The chemical problem at this site was how to cover a largely nonpolar helical surface while also satisfying the polar and charged groups around it. The target was a tetratricopeptide repeat protein from Helicobacter pylori, possibly a single domain of it, and the binder was a 66-residue minibinder. All structures and effects described here were predicted computationally, and none was checked by experiment.

Target sequence: GCGNLGVLYQKGEVVEKDLTKAAYFYSKACGLNNGGGCSGLGFLYKSGKGVKQDLKKATQSYSKACDLNNGGGCGNLGVLYQKGEVVEKDLTKAAYFYSKACGLNNGGGCSGLGFLYKSGKGVKQDLIKATQYLSKACDLKYGRGCNDLGELYYNGEDVEKNLIKAAQYISKACKLGDQKACEVLKEK

Starting binder sequence: MSRKSRRERRRRFARRLFRILVRMYERLEEMREKRGSDDDESNEEYRKLLERFLRLAQILNALLNQ

Residues numbered up to 66 below belong to the binder, and those above 150 to the target. At the start, binder helix 1 laid Phe18, Leu21 and Val22 around target Ala167, while Tyr25 and Glu26 met Ser171, and Arg19 and Arg23 reached Leu185. Helix 2 added Phe53, Leu60 and Leu64 over target Ile164, Leu163 and Tyr154. Each design was built on and compared with the baseline, meaning the best design so far.

L21W + A57M + N61D gave a large predicted loss. In helix 1, Leu21 had rested on target Leu163 and Ala167, while Ala57 and Asn61 in helix 2 had only grazed the surface around Leu163. The variant could not be placed reliably on the target. Two larger side chains may have crowded that area, but their effects could not be separated from that of the new charge.

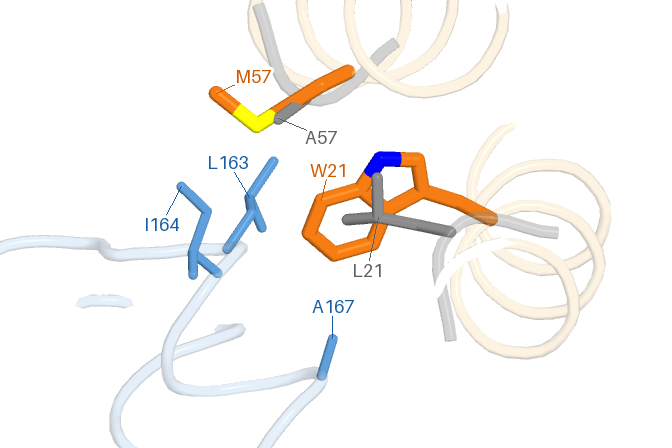
L21W and A57M are shown near target Leu163, Ile164 and Ala167, with old side chains gray, new ones orange and target residues blue. Dashes in these pictures mark polar contacts in a single prediction; the description keeps to bonds found in a majority of the models.

F18M + R23Q + E26H, all in helix 1, was predicted to be strongly deleterious. Phe18 had covered target Tyr154, Ala166, Ala167, Ile170 and Val184, while Arg23 had hydrogen-bonded to the Leu185 backbone and Glu26 to Ser171. With all three replaced, no dependable binding geometry emerged to show which change mattered.

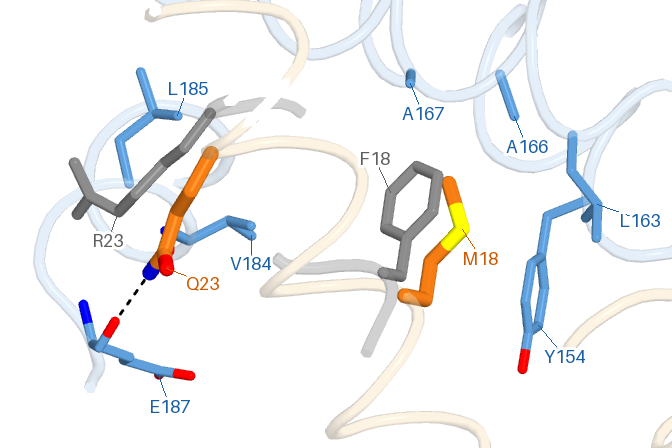
F18M and R23Q are shown with target residues including Tyr154, Ala167 and Leu185.

With F18M + R19A + R23V, predicted binding was much weaker. Besides removing the Phe18 ring, this shortened both arginines that had reached from helix 1 toward target Leu185, with Arg19 also touching Glu187. The binder's position became uncertain. F18M was shared with the previous design, which made it a suspect without isolating it.

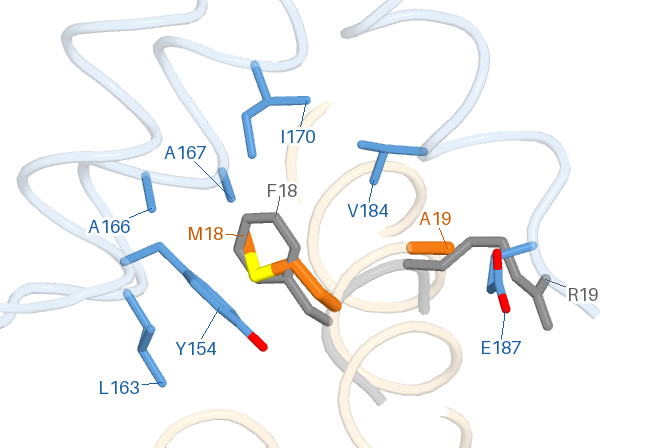
F18M and R19A are shown with target residues including Tyr154, Ile170 and Glu187.

Y25K, in helix 1, was far inferior by the score. Tyr25 had lain against target Gln168 and Ser171, and the lysine variant yielded no trustworthy complex. A flexible, charged chain was probably a poor replacement for a flat ring over these neutral polar residues.

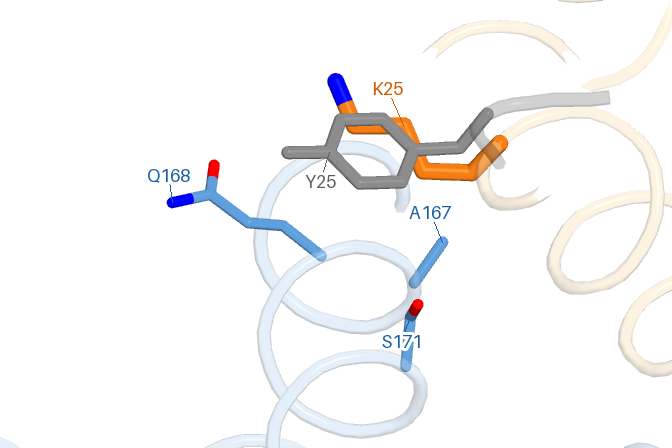
Y25K is shown beside target Ala167, Gln168 and Ser171.

V22G + E26Q + F53V produced a large predicted loss. Val22 in helix 1 had fitted against target Ala167, Ser171 and Leu185, Glu26 had bonded to Ser171, and Phe53 in helix 2 had covered Ile164. No new contacts could be assigned with confidence. Removing nonpolar bulk from both helices was a plausible cause, as was glycine's tendency to destabilize a helix.

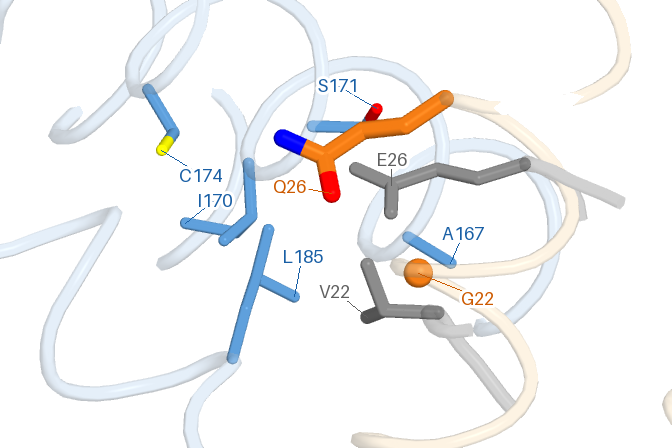
V22G and E26Q are shown with target residues including Ala167, Ser171 and Leu185.

L64I, near the end of helix 2, was predicted to be deleterious. Both side chains touched target Tyr154 and Leu163, so the contacts did not explain the loss. Isoleucine branches closer to the backbone and may have suited the local geometry less well.

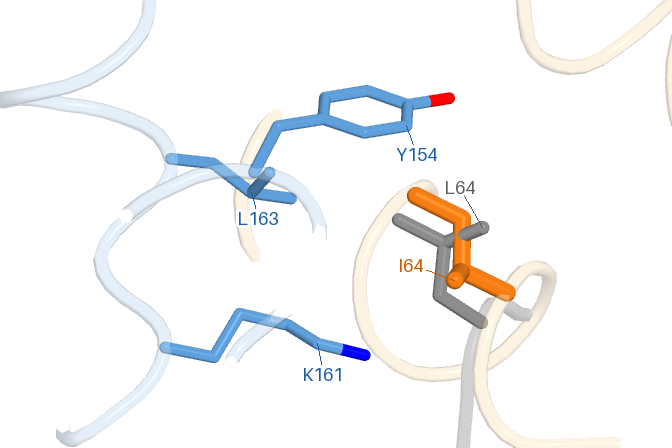
L64I is shown beside target Tyr154, Lys161 and Leu163.

N61Y, in helix 2, was predicted to be neutral. Asn61 had only brushed target Lys161 and Leu163, whereas tyrosine settled against Lys161. Contact with a flexible loop lysine was apparently worth little, and the substitution was not kept.

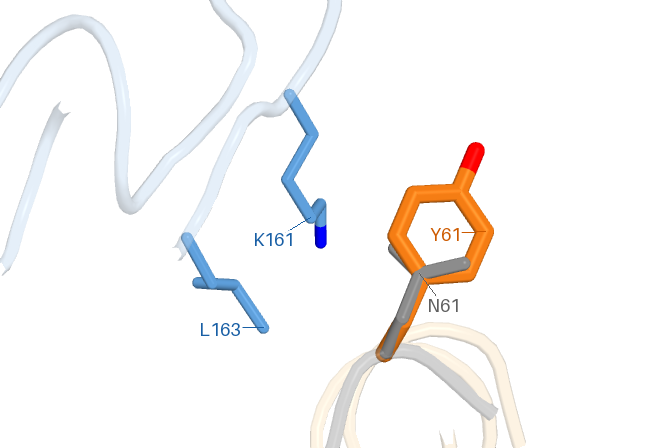
N61Y is shown beside target Lys161 and Leu163.

Y25S weakened predicted binding. The ring that had met target Gln168 and Ser171 was gone, and the binder had no well-defined placement. Serine retained a hydroxyl and the earlier lysine retained length, yet neither sufficed, suggesting that the aromatic surface was what mattered.

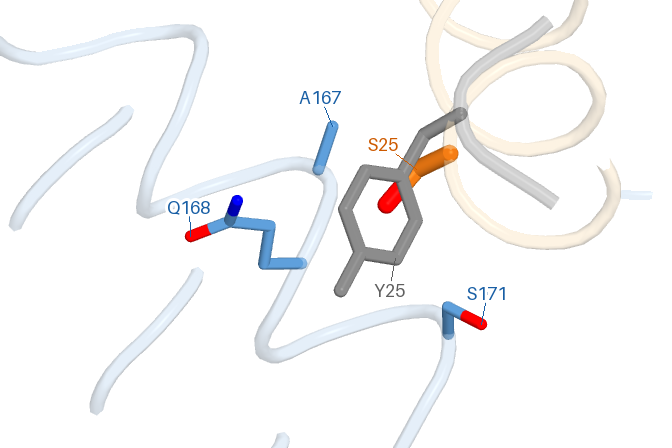
Y25S is shown beside target Ala167, Gln168 and Ser171.

E26T, in helix 1, gave a large predicted gain and became the baseline. Threonine preserved the hydrogen bond to target Ser171 and packed against Leu185, where glutamate had packed against the serine itself. Its hydroxyl and methyl groups plausibly suited this boundary between polar and nonpolar surface, without bringing a charge into it. Elsewhere, binder Arg15 gained a salt bridge to target Glu151 and contact with Tyr154. Arg19 gained a hydrogen bond to the Glu183 backbone while leaving Leu185 and Glu187, and Phe18 left Val184. Some of the benefit may therefore have come from a resettling of the whole helix.

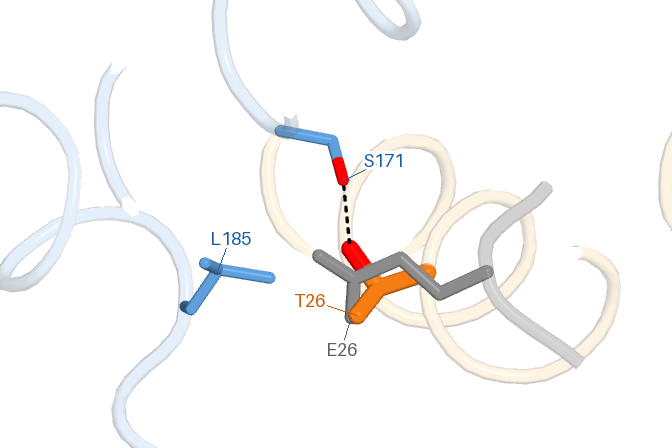
E26T is shown beside target Ser171 and Leu185.

F53W, in helix 2, was far inferior to the new baseline by the score. Phe53 had rested on target Ile164, but with tryptophan the complex could not be modelled reliably. Aromatic character alone was not enough, and the larger indole may have exceeded the available space.

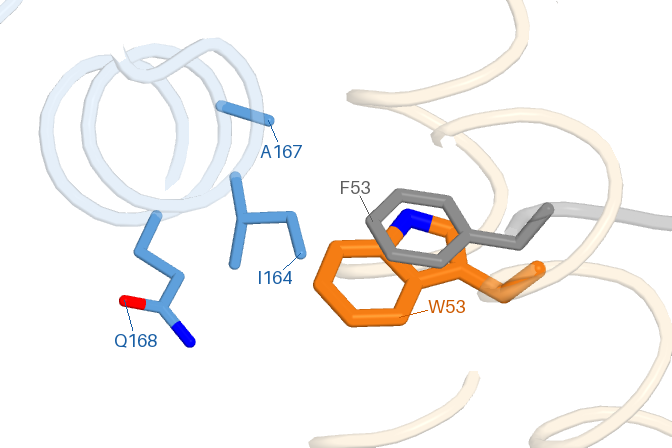
F53W is shown beside target Ile164, Ala167 and Gln168.

For L21I, in helix 1, predicted binding was much weaker. Leucine had engaged target Leu163 and Ala167, whereas isoleucine only skimmed Ala167. The salt bridge from binder Arg15 to Glu151 also disappeared. Since the two side chains are isomers, shape was the likely cause: moving the branch toward the backbone seemed to withdraw bulk from the target surface.

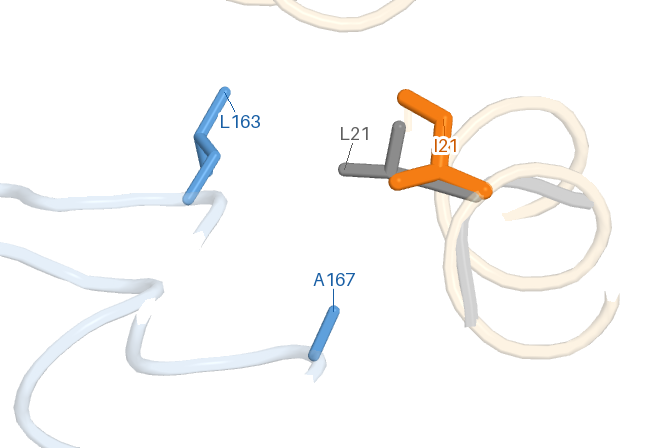
L21I is shown beside target Leu163 and Ala167.

A14S + R19Q + L21H, all in helix 1, brought a predicted loss. Position 14 stayed at the fringe of target Tyr154. Gln19 kept contact with Val184 but gave up arginine's hydrogen bonds to the Glu183 and Lys186 backbones, along with its approach to the like-charged Lys188. His21 stayed on Leu163 and bonded to its backbone, but left Ala167. Binder Phe18 also lost Ala167, and Arg15 lost Tyr154. The new hydrogen bond apparently did not repay these losses, though no one substitution could be blamed.

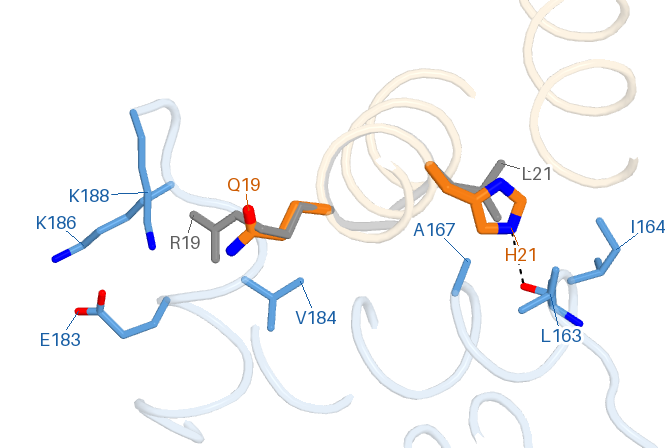
R19Q and L21H are shown with target residues including Leu163, Ala167, Glu183 and Val184.

F18M alone was predicted to be strongly deleterious. In the baseline, this helix 1 ring spanned target Tyr154, Ala166, Ala167 and Ile170, and without it no reliable arrangement was found. The small alanines probably left room for a broad, rigid side chain that methionine could not imitate. This substitution may have been enough to account for the losses in both earlier designs containing it.

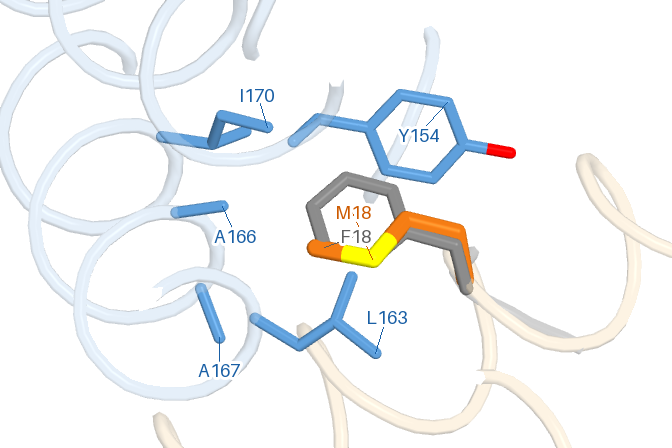
F18M is shown among target Tyr154, Leu163, Ala166, Ala167 and Ile170.

T26H + F53W + N65S led to a large predicted loss. His26 maintained the hydrogen bond to target Ser171 and the contact with Leu185, and also reached Lys175. Trp53 remained on Ile164, while Ser65, at the end of helix 2, lost only a marginal contact with Lys161. These contacts offered little explanation. F53W had been damaging alone and was a likely contributor, so the effect of histidine remained unresolved.

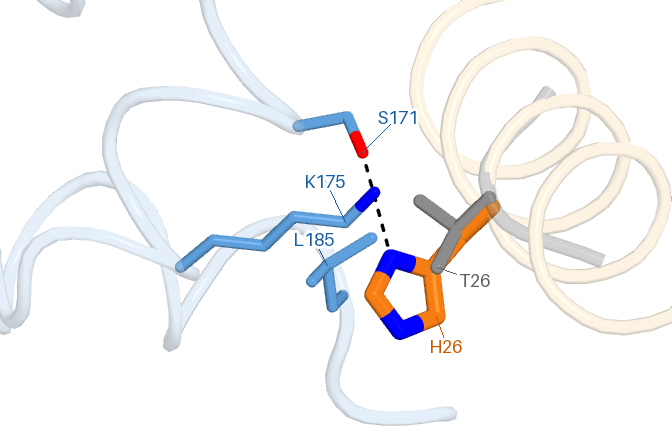
T26H is shown beside target Ser171, Lys175 and Leu185.

L60A, in helix 2, was inferior by the score. Leucine had pressed against target Leu163, which alanine scarcely reached. On the binder's other helix, Arg15 lost Glu151 and Tyr154, and Arg19 lost its bond to the Glu183 backbone. Bulk at position 60 may thus have helped to orient the whole binder.

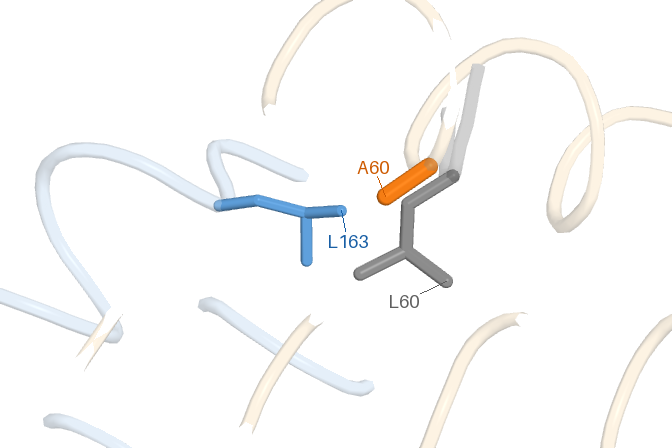
L60A is shown beside target Leu163.

R19Y + A57Q + L60I was predicted to be beneficial and was carried forward as the baseline. In helix 1, Tyr19 retained contact with target Val184, giving up arginine's backbone hydrogen bonds but removing a positive charge from beside Lys188. In helix 2, Gln57 made firmer contact with Leu163 than alanine had, and Ile60 stayed on that residue. Binder Phe18 and Asn61 also gained Leu163, and Arg23 bonded to the Val184 backbone. In exchange, Leu21 lost Ala167, Thr26 lost Leu185 and Leu64 lost Leu163. Reduced repulsion and fuller enclosure of Leu163 were both plausible reasons for the gain, but neither was isolated.

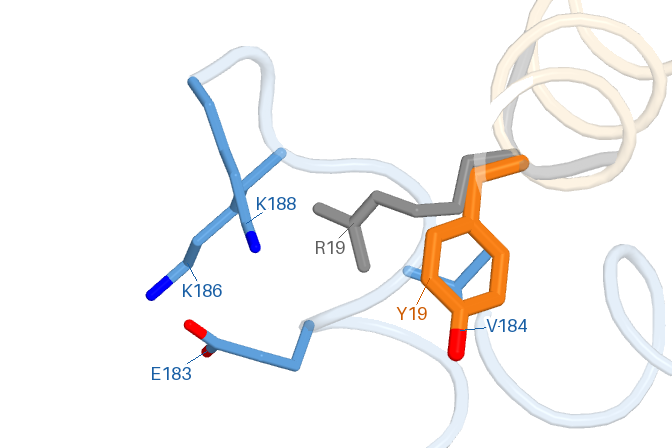
R19Y is shown beside target Glu183, Val184, Lys186 and Lys188.

L50Y, in helix 2, left predicted binding essentially unchanged and was not adopted. Neither side chain made persistent contact with the target. Binder Arg23 lost its packing against target Glu187, at no evident cost.

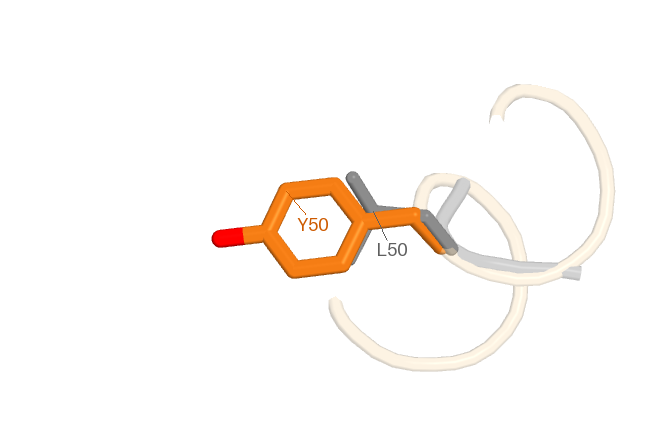
L50Y is shown with no target residue close enough to draw.

K48A, also in helix 2, was predicted to be neutral, and the baseline stood. Neither lysine nor alanine engaged the target steadily, so removing this charge presumably mattered little to the interface.

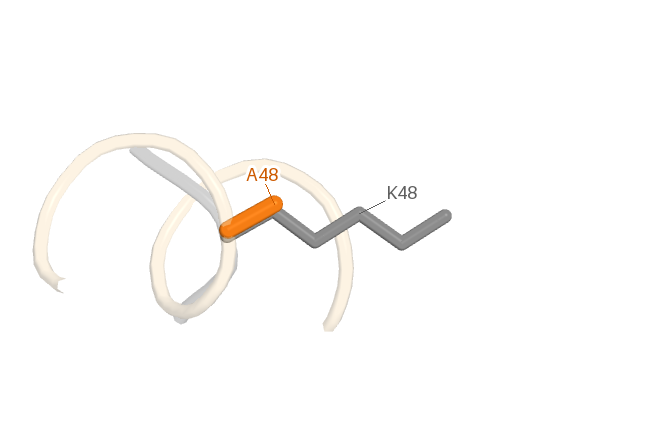
K48A is shown without target residues, none being near enough to draw.

The best design overall carried R19Y + E26T + A57Q + L60I. It was far superior to the start by the score, and its interface was predicted with confidence.

Final binder sequence: MSRKSRRERRRRFARRLFYILVRMYTRLEEMREKRGSDDDESNEEYRKLLERFLRLQQIINALLNQ

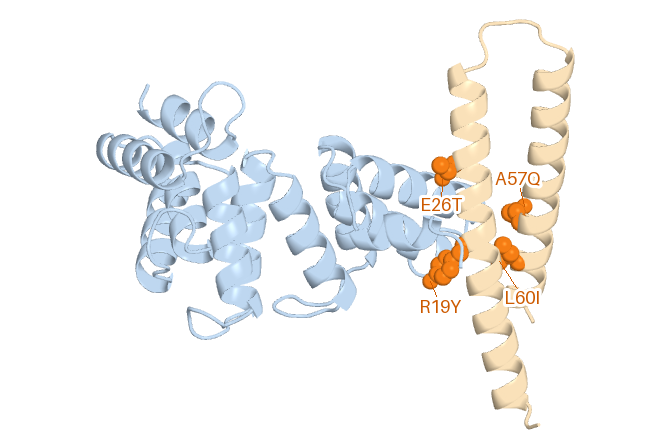
The final complex is shown with the target pale blue, the binder pale orange and side chains that differ from the start as orange spheres.

The predictions favored a binder with closely fitted nonpolar side chains on helix 1: phenylalanine at 18 across target Tyr154, Ala166, Ala167 and Ile170, leucine at 21 on Leu163, and tyrosine at 25 over Gln168 and Ser171. Val22 sat among Ala167, Ile170, Val184 and Leu185, although it was never varied alone. On helix 2, they favored phenylalanine at 53 on target Ile164, leucine at 64 on Tyr154, and a large aliphatic residue at 60 that, with Gln57, covered Leu163.

At the polar edge, the clearest preference was for threonine at 26, a small, neutral hydrogen-bond partner for target Ser171. Tyrosine at 19 was favored only as part of a combination. Charged residues lined the rim of the final model, with binder Arg15 paired to target Glu151, Glu29 and Glu33 paired to Lys175, and Arg23 bonded to the Val184 and Lys186 backbones, though their separate contributions were untested. The predictions argued against removing the rings at 18 or 25, enlarging the ring at 53, shrinking position 60 to alanine, or treating isoleucine as interchangeable with leucine at 21 or 64.